Designing a minibinder against plant 7,8-dihydroneopterin aldolase

The target is a plant 7,8-dihydroneopterin aldolase, with the sequence: MEDIEIMKGDKLILRGLRFHGFHGVKKEERTLGQKFVVDVDAWMDLRKAGKTDLLADTISYTAIYRIVKEIMEGPPHNLLESVAELIASTTLTKYPQISAVRVKVGKPHVAVEGSLDYLGIEILRHRSVDAPNC

The starting binder has the sequence: GSETYEKYRRVARSILRRLGVSVDEDEFDRQFDLVEENLEPTPDTAWWAFRNLVWLSEDYDGDPDEALAEVKDEFIERVSQ

Here is the predicted structure of the unmutated complex.
């Protein structure tokens, strides 16, 4: 599946998911924690749910929110890349109907050593038809 | 010393009051106790604690990120004096 088609297709959208977490390598990050903000896009065909009006024909945003919450509030990771990868891979593994996931994880607060307004990463992951189901 | 720790708390309370940020007193103490007991108390660690308090405020009607951006330089300057 090409990225252009995914960007134009149906998707579930979660924006501005906020958590207090301890991810990072700095002592302050591990001890005091900080705010993290997560966005998720999950691509899946929504036409059936749009016609049937049945929850069974879609995936609730609460289900995706819980995956994000468990990871963000779970054991700390050193890197935002690792956190985002786990969110994406867990979502794809749990919900076969989702063909791709975009995850943005950021720290909206300025880092102490630099003059930054925002620090974050964004990844896009596609379901592989040949990958083992893990 | 205790004079540095009291300065950090005094500066934090002064700026929180000016912003109109309502803070749970137990959470205020928990954050600054961590700075004093588990970290080196510096302007940077004090800023981390202050930032968390603004972020965790339940009743603040403004944008916490904008508030933090507006006061960061003042906070650092005052706790460094």
């Amino acid at each position: 599946m090409e990225d252009i088609e995914i960007m134009k297709g149906d998707k579930l959208i979660l924006r501005g998911l906020r958590f207090h977490g301890f991810h990072g390598v700095k002592k302050e990050e591990r001890t005091l924690g900080q705010k993290f903000v997560v966005d998720v896009d999950a691509w899946m065909d929504l036409r059936k749910a749009g016609k049937t009006d049945l929850l069974a024909d879609t995936i609730s945003y609460t289900a995706i929110y819980r995956i994000v919450k468990e990871i963000m509030e779970g054991p700390p990771h050193n890197l935002l890349e690792s956190v985002a990868e786990l969110i994406a891979s867990t979502t794809l593994t749990k919900y076969p109907q989702i063909s791709a996931v975009r995850v943005k994880v950021g720290k909206p607060h300025v880092a102490v050593e630099g003059s930054l307004d925002y620090l974050g990463i964004e990844i896009l992951r596609h379901r592989s038809v040949d990958a083992p189901n893990c | 010393g205790s004079e540095t720790y009291e300065k950090y708390r005094r500066v934090a309370r002064s700026i929180l009051r000016r912003l109109g940020v309502s803070v749970d007193e137990d959470e205020f103490d928990r954050q600054f106790d961590l700075v004093e007991e588990n970290l080196e108390p510096t302007p940077d660690t004090a800023w981390w604690a202050f930032r968390n308090l603004v972020w965790l405020s339940e009743d603040y009607d403004g944008d916490p990120d904008e508030a933090l951006a507006e006061v960061k330089d003042e906070f650092i300057e005052r706790v460094s004096q």

All structures and binding effects described here are computed, and none has been measured.

Mutant 1. The binder's leucine 39 goes to proline and its aspartate 59 to glycine. Leu39, in a loop, rests against the target's helical residues Lys27, Glu28, Thr31 and Leu32, while Asp59 has no lasting contact. According to the structural model, the pair decreases binding, and the mutant cannot be placed reliably. Proline probably covers less of the helix, and glycine may loosen its own loop. The starting binder remains the working design.

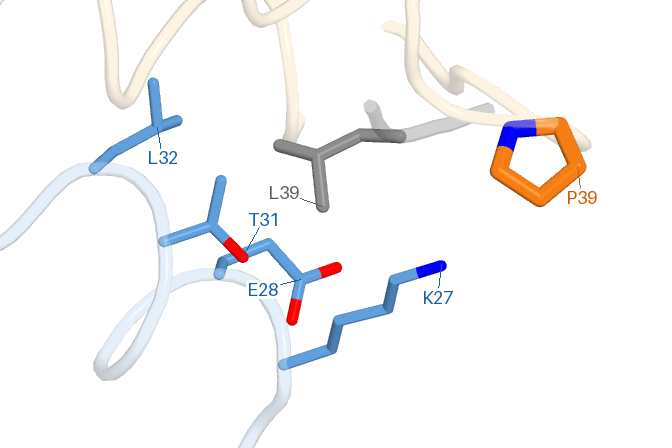
Leucine 39 to proline, overlaid on the earlier pose near target Lys27, Glu28, Thr31 and Leu32, with the old side chain gray, the new one orange and the target blue. These views use one predicted model apiece and draw its polar contacts as dashes; only those that persist from model to model count as bonds in the text.

Mutant 2. Lysine 72, in the binder's fourth helix, goes to arginine. The lysine only grazes the target loop at Val110, Ala111 and Gly114. Applied to the working design, this replacement is predicted to favor binding. Arg72 brushes Ala111 and Val112, so the contacts do little to explain the gain, though arginine's broad tip, rich in hydrogen-bond donors, may suit exposed loop backbone. This mutant becomes the working design.

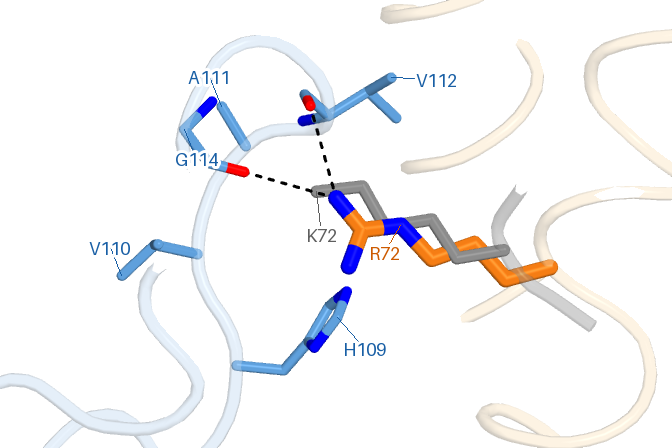
Lysine 72 to arginine beside target Val110, Ala111, Val112 and Gly114.

Mutant 3. Asparagine 52 goes to lysine and aspartate 65 to glycine. Asn52, in the binder's third helix, lies against target His20 and hydrogen-bonds to the backbone of Leu32 and Gly33. Asp65, in the fourth helix, forms a salt bridge with target Lys35. Bearing these replacements, the binder is expected to bind much less strongly, and no dependable pose emerges. Lysine is probably too long to reproduce the amide's bonds, and glycine cannot form a salt bridge. Either loss could be responsible, and neither replacement is kept.

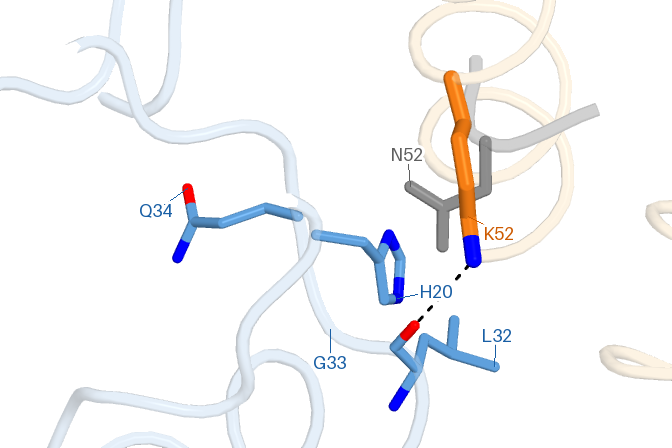
Asparagine 52 to lysine near target His20, Leu32, Gly33 and Gln34.

Mutant 4. Leucine 56, in the binder's third helix, goes to alanine. The leucine sits against His20 on a target strand. With this replacement, the binder binds less readily in the model, and its placement becomes uncertain. A methyl group is probably too short to cover the histidine ring, so this modest contact seems to matter. Leu56 stays.

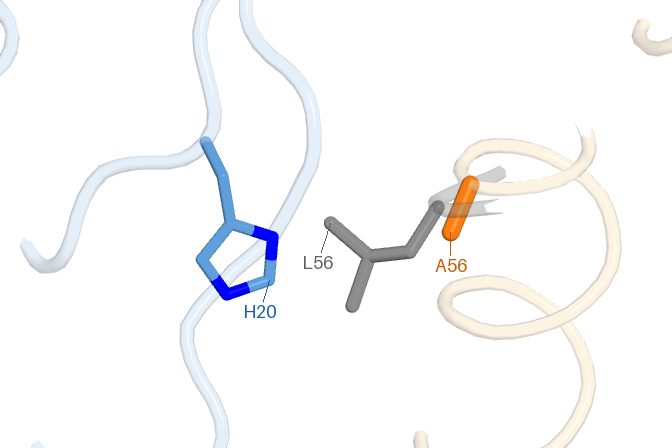
Leucine 56 to alanine beside target His20.

Mutant 5. Glutamine 31 goes to leucine, asparagine 38 to phenylalanine, aspartate 44 to serine and arginine 51 to lysine. In the binder's second helix, Gln31 grazes target Leu32, and Asn38 makes a backbone hydrogen bond with target Lys27. In the third, Asp44 has no stable partner, and Arg51 lightly meets target Gln34, His109 and Val110. According to the structural model, the set sharply decreases binding and leaves no trustworthy pose. A bulky ring at 38 might disturb the approach to Lys27, but the cause cannot be singled out. All four are discarded.

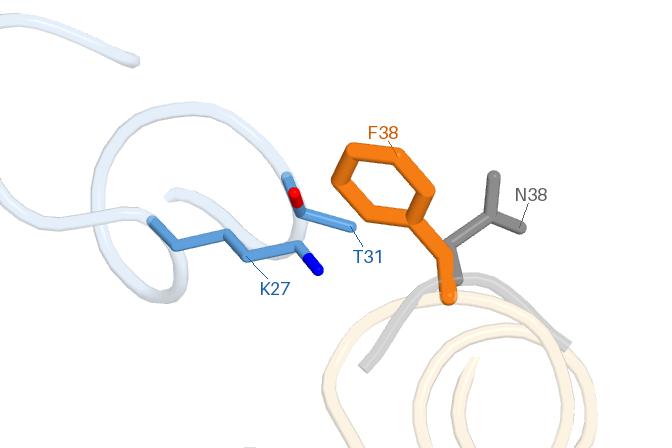
Asparagine 38 to phenylalanine, overlaid on the earlier pose near target Lys27 and Thr31.

Mutant 6. Tryptophan 48 goes to leucine and arginine 51 to alanine, both in the binder's third helix. Trp48 spreads across target Glu28, Glu29, Leu32 and Gln34, while Arg51 skims Gln34, His109 and Val110. Applied to the working design, the pair is predicted to favor binding strongly. Leu48 retains only Glu28, and Ala51 settles against His109. Nearby, the binder's Asp44 and Trp47 now reach target Ala111, and Trp47 hydrogen-bonds to the backbone of His109. Smaller side chains plausibly let the helix seat closer to this loop, so a residue that touches less can leave its neighbors better placed. Both replacements are carried forward and share the credit.

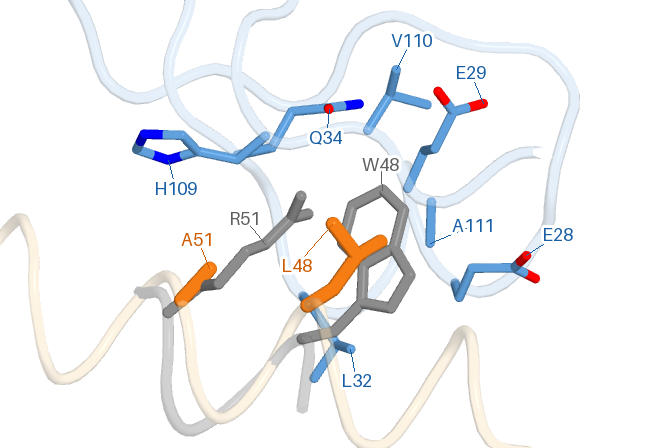
Tryptophan 48 to leucine and arginine 51 to alanine among target Glu28, Glu29, Leu32, Gln34, His109 and Ala111.

Mutant 7. Leucine 39 goes to tryptophan and aspartate 44 to glutamate. The binder's Leu39 covers target Lys27, Glu28, Thr31 and Leu32, and its Asp44 touches Ala111 while lying near the like charge of Glu28. Bearing these replacements, the binder is expected to bind less strongly. Trp39 holds on to Lys27 alone, and Glu44 still meets Ala111. The rigid indole probably fits the helix surface less well than branched leucine. The working design is unchanged.

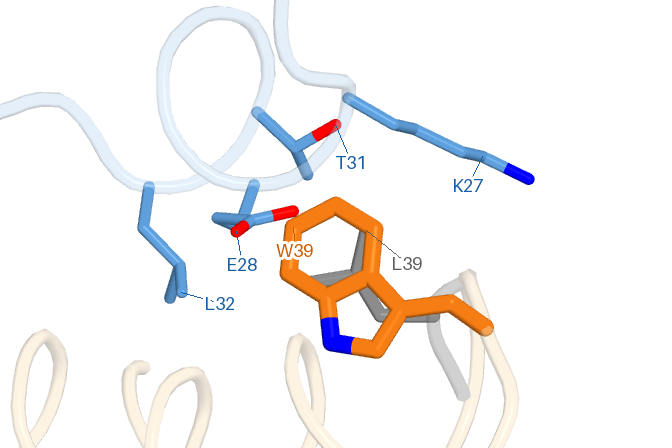
Leucine 39 to tryptophan beside target Lys27, Glu28, Thr31 and Leu32.

Mutant 8. Aspartate 44 goes to asparagine and leucine 68 to phenylalanine. The binder's Asp44 lies between target Glu28 and Ala111, and Leu68, in its fourth helix, leans on target His109. With this pair, the binder binds less readily in the model. Asn44 keeps Ala111 and sheds the charge repulsion, while Phe68 keeps His109, so the contacts do not explain the decline. The larger ring may fit awkwardly, but it is not tested alone. Both are dropped.

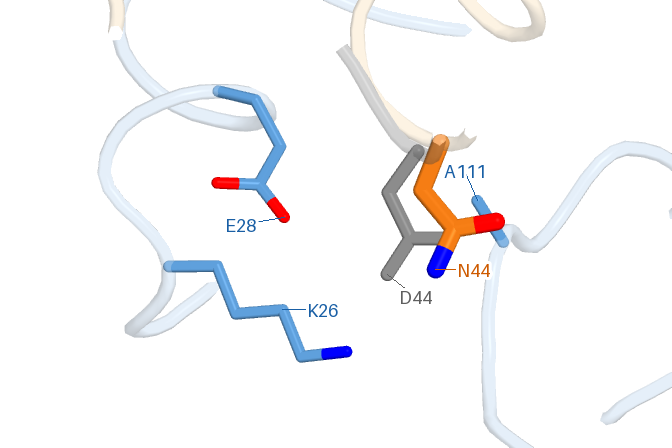
Aspartate 44 to asparagine near target Lys26, Glu28 and Ala111.

Mutant 9. Leucine 48 goes to tyrosine, alanine 51 to serine, aspartate 65 to asparagine and leucine 68 to arginine. The binder's Leu48 touches target Glu28, and its Ala51 and Leu68 touch His109. Asp65 pairs with target Lys35 and hydrogen-bonds to His109. According to the structural model, the combination greatly decreases binding, and no reliable pose is found. It restores bulk at 48, removes the salt bridge's negative charge and puts polar groups where nonpolar ones met His109. Any of these could hurt, and none is kept.

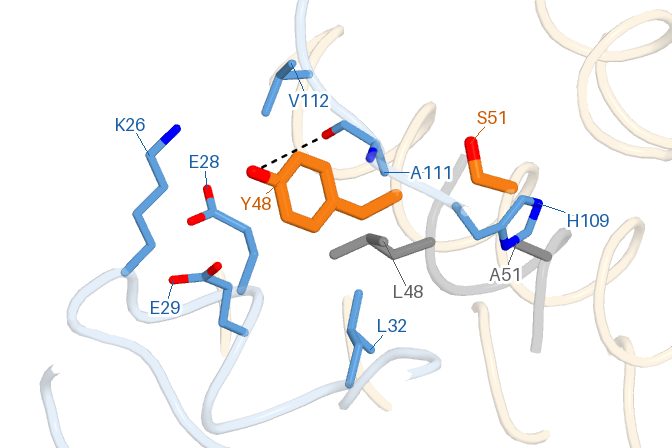
Leucine 48 to tyrosine and alanine 51 to serine near target Glu28, Glu29, Leu32, His109 and Ala111.

Mutant 10. Leucine 34 goes to tryptophan, leucine 48 to phenylalanine, tryptophan 55 to phenylalanine and leucine 68 to arginine. The binder's Leu34 lies on target Thr31 and Leu32, Leu48 on Glu28, and Leu68 on His109. Its Trp55 spans target Phe19, His20, Lys35 and His109. Applied to the working design, the set is predicted to disfavor binding heavily, leaving the pose unresolved. Phenylalanine may be too small to bridge strand and loop as Trp55 does, and the other replacements may crowd the interface. The working design stands.

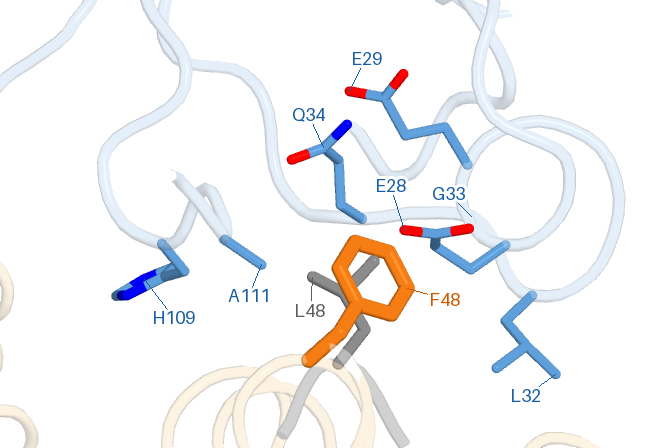
Leucine 48 to phenylalanine near target Glu28, Glu29, Leu32, Gln34, His109 and Ala111.

Mutant 11. Leucine 48 goes to phenylalanine and arginine 72 to glutamate. The binder's Leu48 touches target Glu28, and its Arg72 by now hydrogen-bonds to the backbone of target Val112. Bearing these replacements, the binder is expected to bind far less strongly. Phe48 reaches Glu28, Glu29, Leu32, Gln34 and Ala111, but the binder's Trp47 loses Ala111, and Glu72 finds no lasting partner. Although Asp44 no longer sits close to Glu28, the hold on the target loop appears to suffer. Glutamate cannot donate a hydrogen bond to a backbone carbonyl, and the ring may displace Trp47. Neither is adopted.

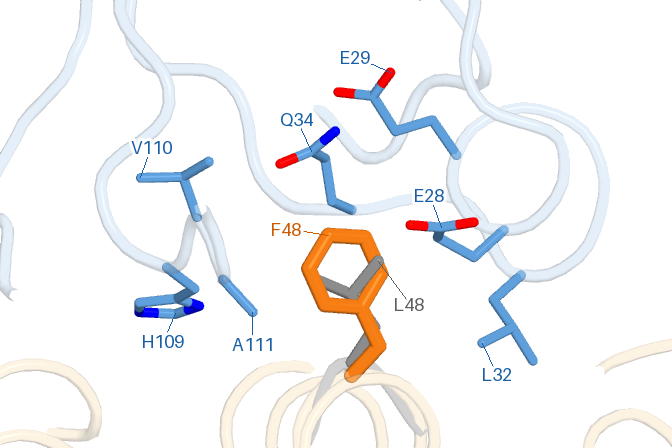
Leucine 48 to phenylalanine among target Glu28, Glu29, Leu32, Gln34 and Ala111.

Mutant 12. Isoleucine 15 goes to phenylalanine, asparagine 38 to histidine, aspartate 44 to alanine and serine 57 to alanine. The binder's Ile15 and Ser57 have no consistent target contact. Asn38 makes its backbone hydrogen bond with target Lys27 and touches Thr31, while Asp44 meets Ala111 close to the negative Glu28. With these replacements, the binder binds more readily in the model. His38 preserves the Lys27 bond but gives up Thr31, Ala44 grazes Glu28 and Ala111, and the binder's Thr45 eases off Glu28. Phe15 and Ala57 stay clear of the target. Relief of charge repulsion may help, although mutant 8 also removed that charge and fared worse, so the credit stays with the group. All four enter the working design.

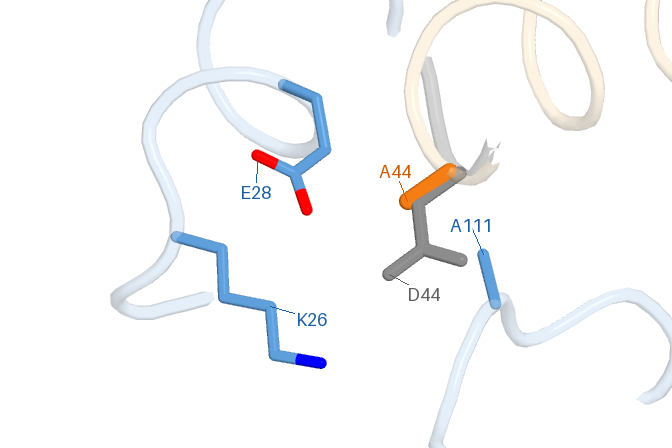
Aspartate 44 to alanine near target Lys26, Glu28 and Ala111.

Mutant 13. Glutamine 31 goes to arginine, valine 35 to threonine, leucine 39 to methionine and arginine 72 to lysine. The binder's Gln31 skims target Leu32, Val35 presses on it, and Leu39 covers Lys27, Glu28, Thr31 and Leu32. Arg72 bonds to the backbone of target Val112 and Gly114. According to the structural model, the set markedly decreases binding. Thr35 and Met39 keep the same partners, Arg31 grazes His20 and Leu32, and Lys72 bonds instead to the backbone of Val110 and Leu116. These shifts hardly explain so large a loss, though the lysine reverses the gain of mutant 2 and threonine sets a hydroxyl against nonpolar Leu32. The set is rejected.

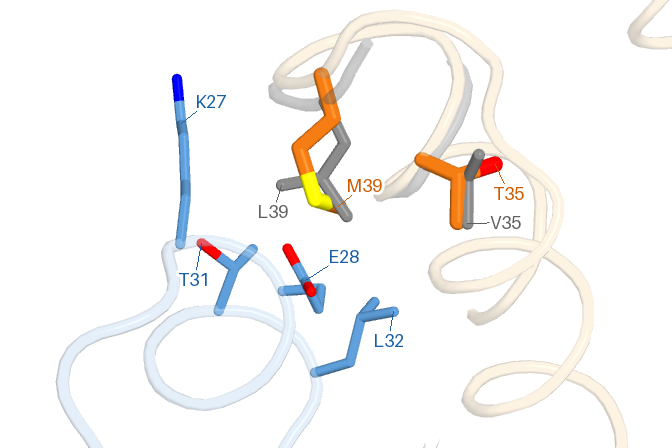
Leucine 39 to methionine and valine 35 to threonine beside target Lys27, Glu28, Thr31 and Leu32.

Mutant 14. Leucine 39 goes to proline and alanine 69 to arginine. The binder's Leu39 lies along the target helix from Lys27 to Leu32, and Ala69, in its fourth helix, just reaches target Asp117. Applied to the working design, the pair is predicted to disfavor binding. Arg69 makes firmer contact with Asp117, but Pro39 merely brushes Lys27. The binder's His38 loses its hydrogen bond and leans on Lys27 and Glu28, and Thr45 moves against Glu28. These new contacts apparently fail to make up for the lost leucine and hydrogen bond. Neither replacement is retained.

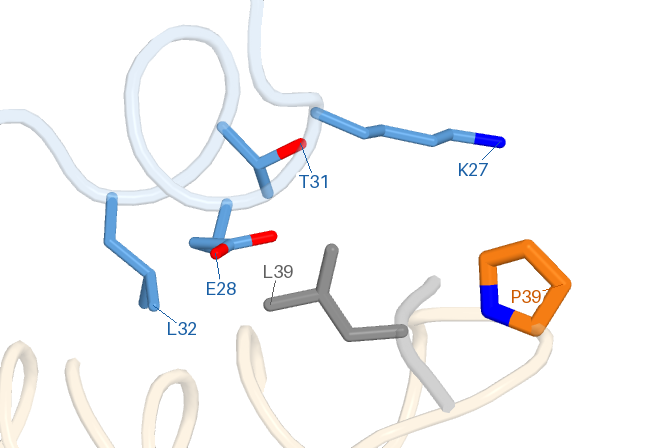
Leucine 39 to proline beside target Lys27, Glu28, Thr31 and Leu32.

Mutant 15. Threonine 45 goes to isoleucine and leucine 48 to phenylalanine, both in the binder's third helix. Thr45 lightly touches target Glu28 and Leu32, and Leu48 now meets Glu28, Glu29 and Ala111. Bearing these replacements, the binder is expected to bind less strongly. Ile45 rests on Glu28, and Phe48 adds Leu32, Gly33 and Gln34. The binder's His38 gains target Thr31, and Trp55 gains Arg18. However, Trp47 loses both its His109 bond and Ala111, and Arg72 trades its Val112 bond for one to Leu116. As in mutant 11, bulk at 48 seems to cost Trp47 its seat. Both are dropped.

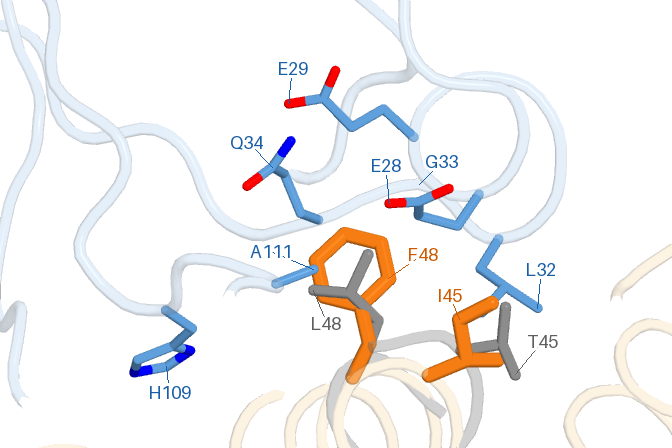
Leucine 48 to phenylalanine and threonine 45 to isoleucine among target Glu28, Glu29, Leu32, Gly33, Gln34 and Ala111.

Mutant 16. Histidine 38, in the binder's second helix, goes to isoleucine. The histidine makes a backbone hydrogen bond with target Lys27. With this replacement, the binder binds less readily in the model. Ile38 lies against Lys27, Glu28 and Thr31 without that bond, and the binder's Thr45 gains Glu28. Neighboring Leu39 loses the very residues that Ile38 takes up, so the isoleucine appears to displace an existing contact rather than add one. His38 stays.

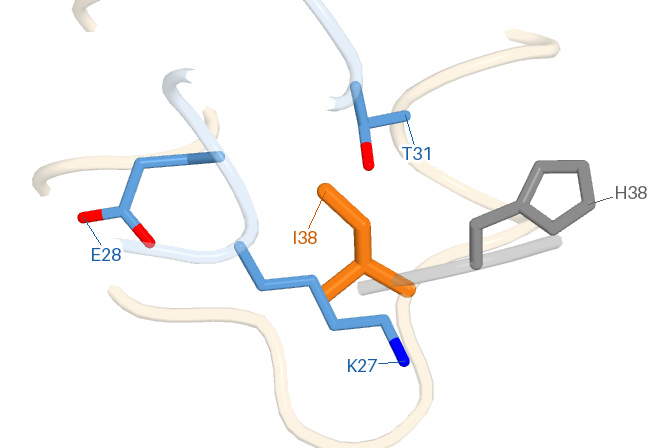
Histidine 38 to isoleucine beside target Lys27, Glu28 and Thr31.

The best design overall is mutant 12, which also carries the replacements from mutants 2 and 6. It has a confidently modelled interface and is predicted to bind far better than the starting binder.

Its sequence is: GSETYEKYRRVARSFLRRLGVSVDEDEFDRQFDLVEEHLEPTPATAWLAFANLVWLAEDYDGDPDEALAEVRDEFIERVSQ

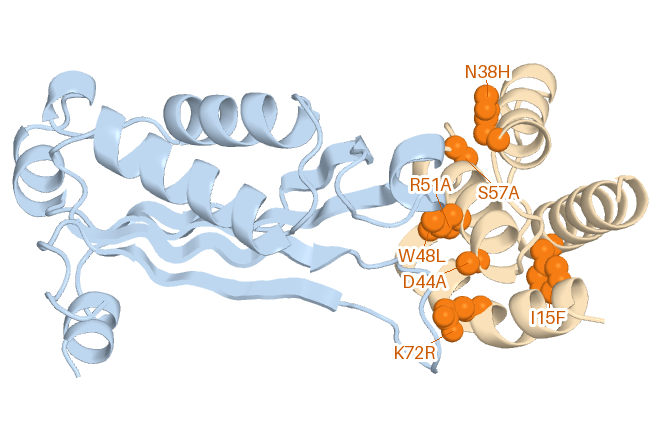
The final complex, with the target pale blue, the binder pale orange and the side chains that differ from the start as orange spheres.

Against the target helix from Lys27 to Leu32, the predictions favor medium-sized aliphatic side chains: the binder's Leu34, Val35, Leu39 and Leu48. Position 38 does best with a residue that preserves the Lys27 hydrogen bond and leaves Leu39 in place, such as histidine or asparagine.

At the target's His20, Lys35 and His109, the favored binder offers the broad ring of Trp55, nonpolar cover from Leu56 and Leu68, an amide at 52 for the Leu32 and Gly33 backbone, and an acid at 65 for Lys35. Along the target loop from His109 to Gly114, it uses Trp47 and Arg72 for backbone hydrogen bonds, with small alanines at 44 and 51 that probably allow a close approach.

The predictions argue against shortening Leu56, isoleucine at 38 and lysine in place of Arg72, each compared in isolation. Less directly, because they come with other replacements, they disfavor aromatic rings at 48, proline or tryptophan at 39, an acid at 72, arginine at 68, and loss of the polar partners at 52 and 65. In these models, extra contacts at one position do not pay when they unseat a neighbor.